Point mutations in a minibinder against a lipocalin-like protein

An exposed patch of β-sheet poses a mixed chemical problem for a binder. Backbone groups need hydrogen-bond partners, aromatic rings need cover, and hydroxyls and carboxylates resist burial unless something replaces their water. The site studied here, on a lipocalin-like domain-containing protein from Gemmatimonadota, presented all of these to a 67-residue minibinder. All structures and outcomes were computed, and none was measured in an assay.

Target sequence, possibly one domain of the protein: MRRLAMFALVSTLAACSMDSTGPNGSVAGTYTLQRINGQTLPYTFSSGLRLTSDELTLMSDGTYQDVSRYSDGTSFVDDGDYSEYNGAITFYSSTGETIQGSVSGNVLTQVLNNYTQVFQRN

Starting binder sequence: QRSSSRIVQPVEFSIDGETRFSATEDEDGVIRLRLKRSAPAPFPRDYDMEDVRARTLALFREARRAQ

In the starting model, the binder's third strand paired with the target backbone at S75 and V77, while its first helix lay across target F45, L49, Y70 and F76. Binder R32 and R61 formed salt bridges with target D79 and D72, respectively. Every mutation below was made in the binder, and each mutant was compared with its parent, the best design up to that point.

Predicted affinity following L33T was lower. In the parent, this third-strand leucine rested against target F76, whereas the mutant could not be placed on the target with confidence. Threonine suits a strand, but it is shorter and more polar than leucine and may have failed to reach the aromatic ring. The starting design remained the parent.

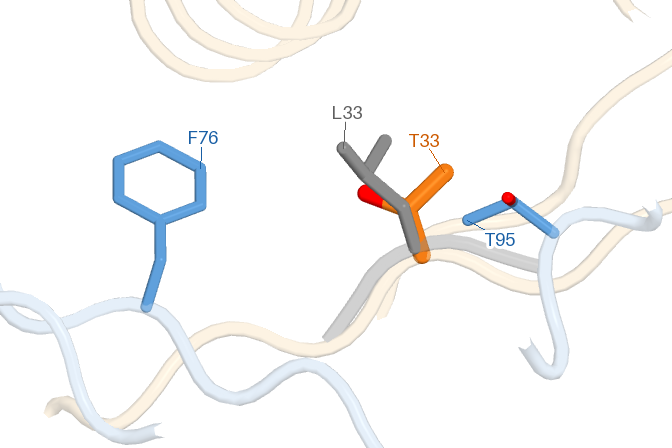
L33T near target F76 and T95, with the old side chain in gray, the new one in orange and target residues in blue. Each close-up shows one of several predicted models, with close polar atoms joined by dashes; the text follows the consensus of the predictions, so the two can differ.

The P10E mutant's modelled grip on the target was tighter than before. Position 10 lay in the first strand, and neither residue there made a persistent contact with the target. Elsewhere, binder R53 gained packing against target Y70, and binder V30 lost its contact with target S75. These shifts did not clearly explain the gain. Replacing proline restores a backbone NH and may have regularized the binder's own sheet. P10E was carried forward.

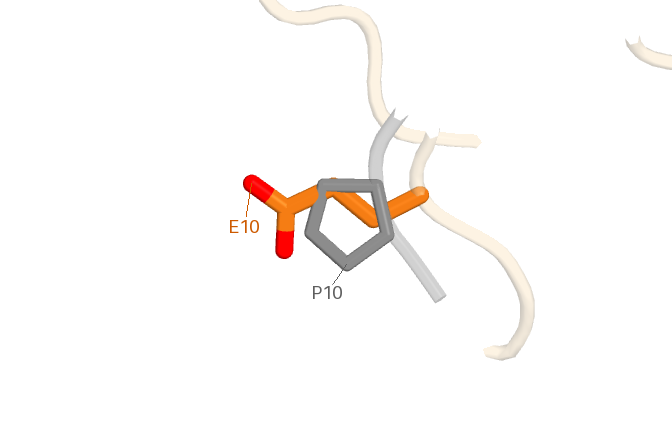
P10E, with no target residue close enough to be drawn.

The I31P mutant looked like a far worse binder than the parent in the prediction. I31, in the third strand, had formed backbone hydrogen bonds with target S75 and V77 and laid its side chain against F76. With proline, no reliable bound arrangement emerged. Proline has no amide hydrogen to donate and fits poorly within a sheet, so it probably broke the pairing between the two proteins.

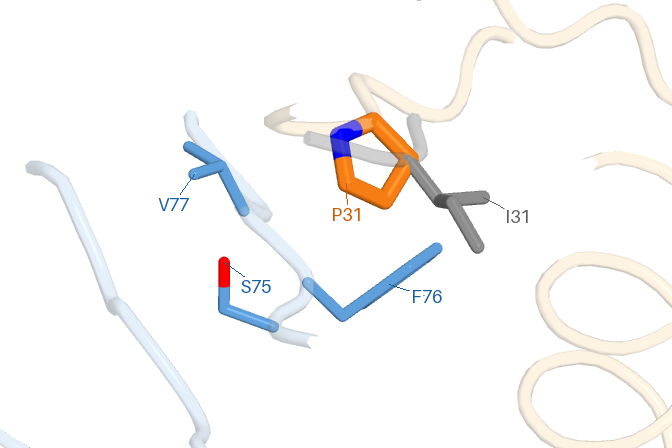
I31P beside target S75, F76 and V77.

For the L33Q mutant, the computed strength of binding stayed about the same. Glutamine lay against target F76 as leucine had. Its methylene groups can cover part of a ring while its amide remains available to water. Together with the threonine result, this suggested that reach mattered more here than a purely hydrocarbon side chain. Leucine was retained.

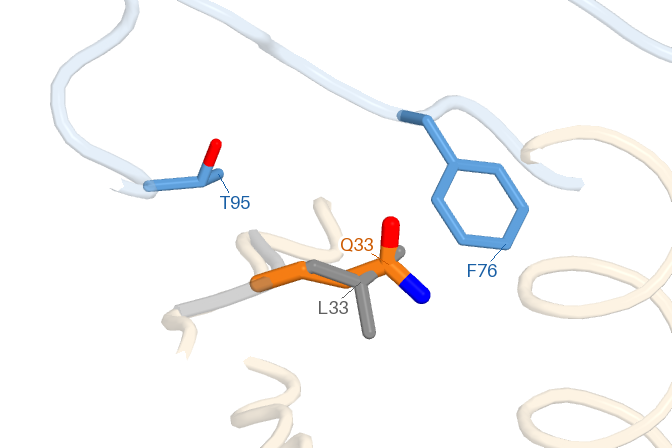
L33Q with target F76 and T95.

Affinity following L33R was predicted to be lower. Arginine left target F76 and settled against T95. Binder L35 gained a backbone hydrogen bond with target S94 and binder M49 reached target L112, but the salt bridges from binder R32 to target D79 and from binder R45 to target E97 disappeared. Length alone was evidently insufficient. The position appeared to suit an uncharged side chain able to stay on F76.

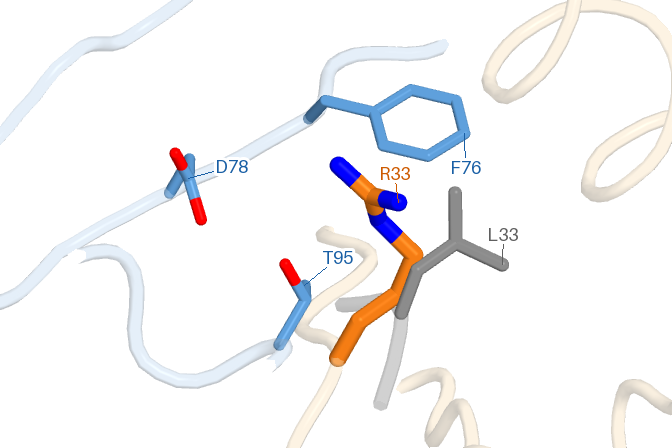
L33R among target F76, D78 and T95.

The R53W mutant's predicted hold on the target was far looser than the parent's. From the helix, R53 had hydrogen-bonded to target S68 and Y70 while lying against the rings of Y70 and F76. The tryptophan mutant yielded no dependable model of the complex. Although an indole can pack against aromatic residues, it is rigid and has a single donor, and it probably could not reproduce arginine's access to both hydroxyls.

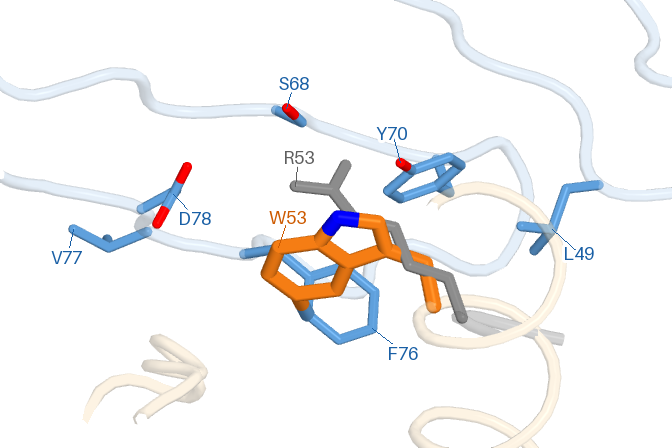
R53W surrounded by target L49, S68, Y70, F76, V77 and D78.

R53V likewise looked like a far worse binder than the parent in the models. Its placement on the target was also uncertain. Valine has no side-chain donor for target S68 or Y70, offers little reach toward the rings and is a weaker helix former. Neither a large nor a small hydrophobic residue had substituted for arginine, which pointed to a need for its polar tip.

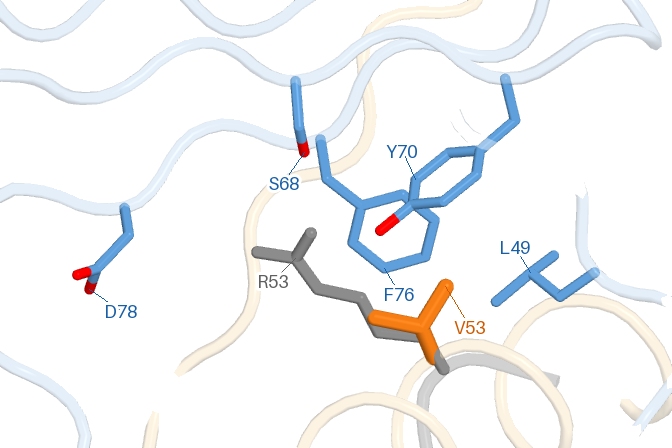
R53V with target L49, S68, Y70, F76 and D78.

For the D48S mutant, the predicted strength of binding grew greatly. In the loop just before the helix, D48 had touched and hydrogen-bonded to target Y115, whereas serine sat against target N113. Binder L35 gained a backbone hydrogen bond with target S94, and binder M49 came against target T95, although binder R45 lost its packing on target E97. A smaller, neutral residue may have let this end of the binder seat more closely, and removing a carboxylate near an acidic surface may also have helped. P10E/D48S became the parent.

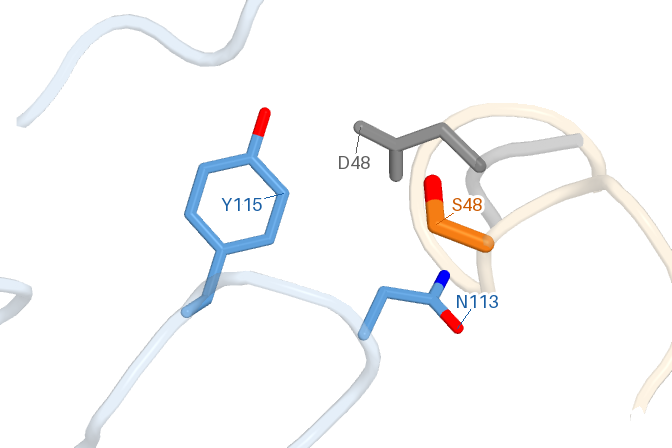
D48S beside target N113 and Y115.

Computed affinity following R53Q was far lower. Glutamine kept the hydrogen bond to target Y70 and the packing against Y70 and F76, but the bond to S68 was gone. It is shorter than arginine and lacks the charge that can interact favorably with aromatic rings and nearby acids such as target D78. All three replacements were consistent with a need for the reach, donors and charge of arginine, though they did not separate these properties.

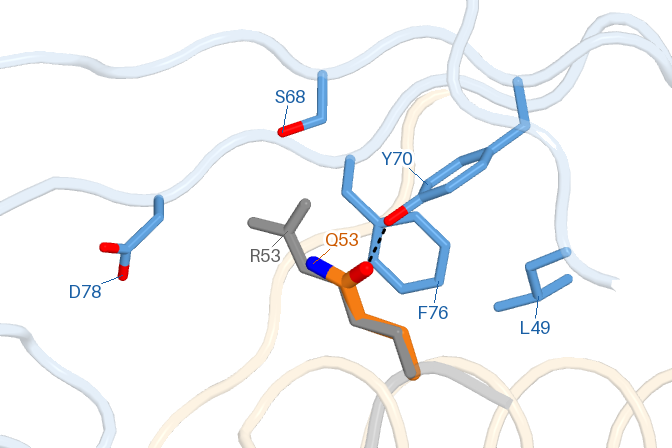
R53Q with target L49, S68, Y70, F76 and D78.

The M49W mutant's modelled grip was much looser than before. At the start of the helix, M49 had rested on target T95 and E97. Tryptophan kept T95, left E97, reached L112 and made a backbone hydrogen bond to N113, while binder L57 picked up target L49. However, binder L35 lost both its backbone bond to target S94 and its contact with G96. The bulky ring probably displaced the neighboring strand, at a cost that the new contacts did not repay.

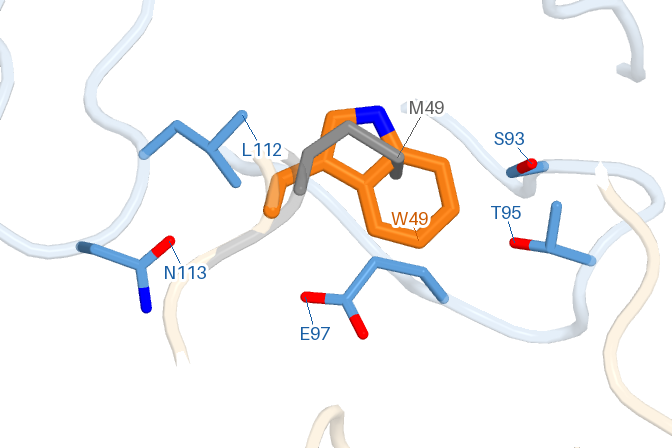
M49W among target S93, T95, E97, L112 and N113.

In the prediction, L35P looked like a worse binder than the parent. L35, in the third strand, had hydrogen-bonded to the backbone of target S94 and covered T95 and G96, but proline only grazed S94. Binder F43 gained packing and a backbone hydrogen bond with target E97, while binder L33 came away from target F76 and binder M49 from target T95. Proline removed both the amide hydrogen and the projecting side chain, so either loss could have contributed.

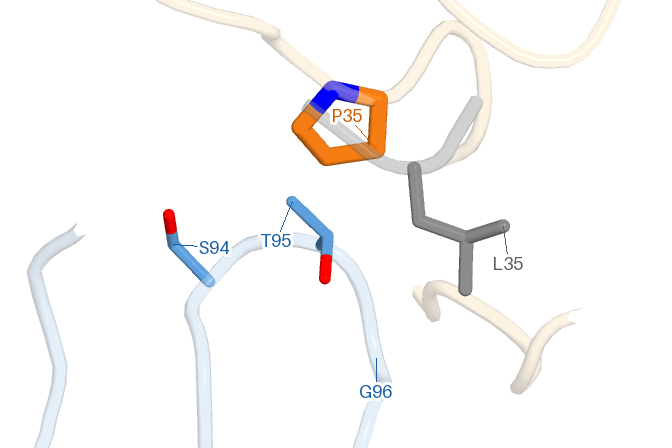
L35P next to target S94, T95 and G96.

For the M49Q mutant, the expected strength of binding shrank sharply. Glutamine left target T95 and E97 for L112. Binder L33 moved from target F76 to T95, binder F43 met target T95 and E97, and binder L35 lost target G96. Glutamine is close to methionine in length, so size alone was an unlikely explanation. With the tryptophan result, this suggested that the position needed a side chain that was both slender and nonpolar.

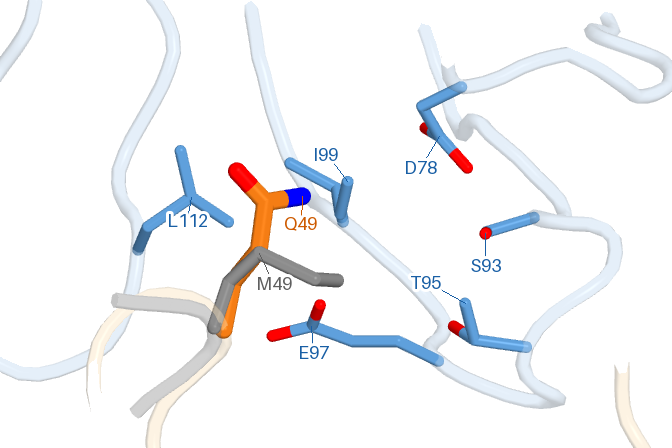
M49Q with target D78, S93, T95, E97, I99 and L112.

Predicted affinity following F43L was far lower. This loop phenylalanine had no consistent contact with the target in the parent, and leucine merely brushed target E97. The contacts therefore did not account for the loss. One possibility was that the ring supported the binder's own loop and so helped to position the helix that followed.

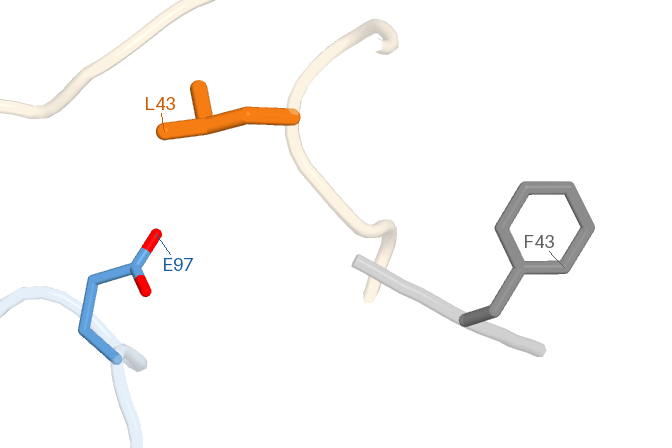
F43L near target E97, with the old binder laid onto the new pose.

The R32K mutant's computed hold on the target was looser than the parent's. In this parent, third-strand R32 lay against target V77 and no longer showed the salt bridge of the starting design. Lysine formed a salt bridge with target D79 but lost V77, and binder L33 gained a contact with target T95. An exposed ion pair competes with water and may have been worth less than arginine's packing across the paired strands.

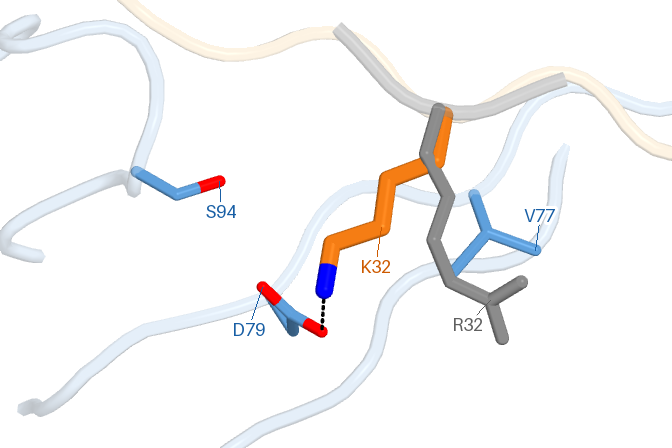
R32K with target V77, D79 and S94.

E50K looked like a far worse binder than the parent in the models. This helix glutamate lay against target F45 and, in the starting design, had also hydrogen-bonded to target Y70. The lysine mutant adopted no well-defined position on the target. Charge reversal may have disturbed this local fit or the binder itself, since a positive charge is less favorable in the first turn of a helix and would sit close to binder R53.

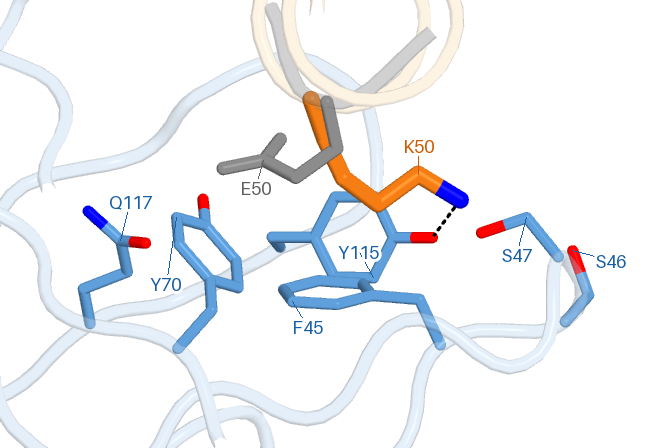
E50K near target F45, S46, S47, Y70, Y115 and Q117.

For the F21N mutant, the predicted strength of binding fell steeply. F21, in the second strand, had rested on target T95, whereas asparagine made no lasting contact. The loss spread to binder L35, which gave up its backbone bond to target S94 and its contact with G96, and to binder M49, which left T95. The ring probably braced a nonpolar cluster around T95 that a small amide could not support.

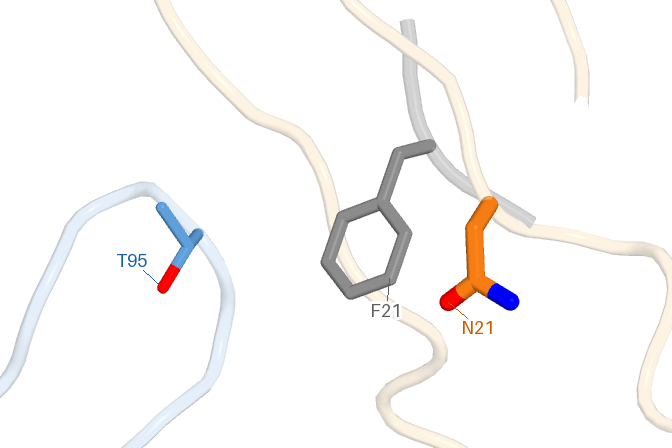
F21N beside target T95.

The best design overall was P10E/D48S. It was predicted to bind far better than the starting design, and its interface was modelled with confidence.

Final binder sequence: QRSSSRIVQEVEFSIDGETRFSATEDEDGVIRLRLKRSAPAPFPRDYSMEDVRARTLALFREARRAQ

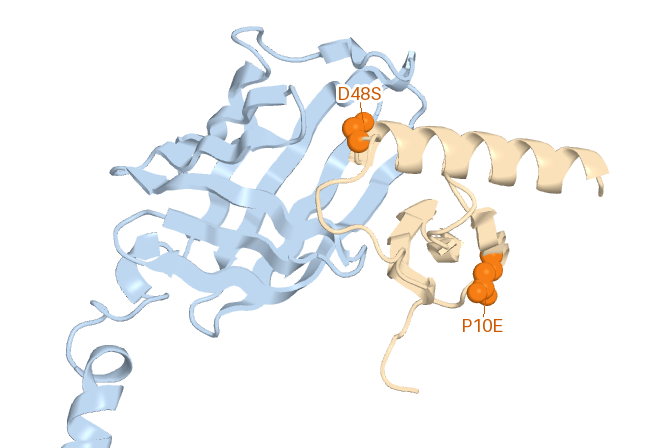
The final complex, with the target in pale blue, the binder in pale orange and the side chains that differ from the start as orange spheres.

Taken together, the predictions favored a binder that paired its backbone with the target at two places, through I31 to target S75 and V77 and through L35 to target S94. Proline was unfavorable at both. Target F76 was covered by binder I31, L33, R53, T56 and L57, with position 33 accepting leucine or glutamine but faring worse with threonine or arginine. Arginine was strongly preferred at binder position 53, where it joined target S68 and Y70. Around target T95, the models favored a nonpolar group of binder F21, L35 and a flexible M49, and disfavored amides at 21 and 49 or added bulk at 49.

At the margins, the predictions preferred small, neutral serine to aspartate at binder position 48, glutamate to lysine at 50, and arginine to lysine at 32. They also favored glutamate over proline at 10 and phenylalanine over leucine at 43, although neither preferred residue steadily touched the target. New contacts or added positive charge were not enough in themselves, and the changes to avoid were chiefly those that disturbed the strand pairing, the R53 hydrogen bonds or the packing around target F76 and T95.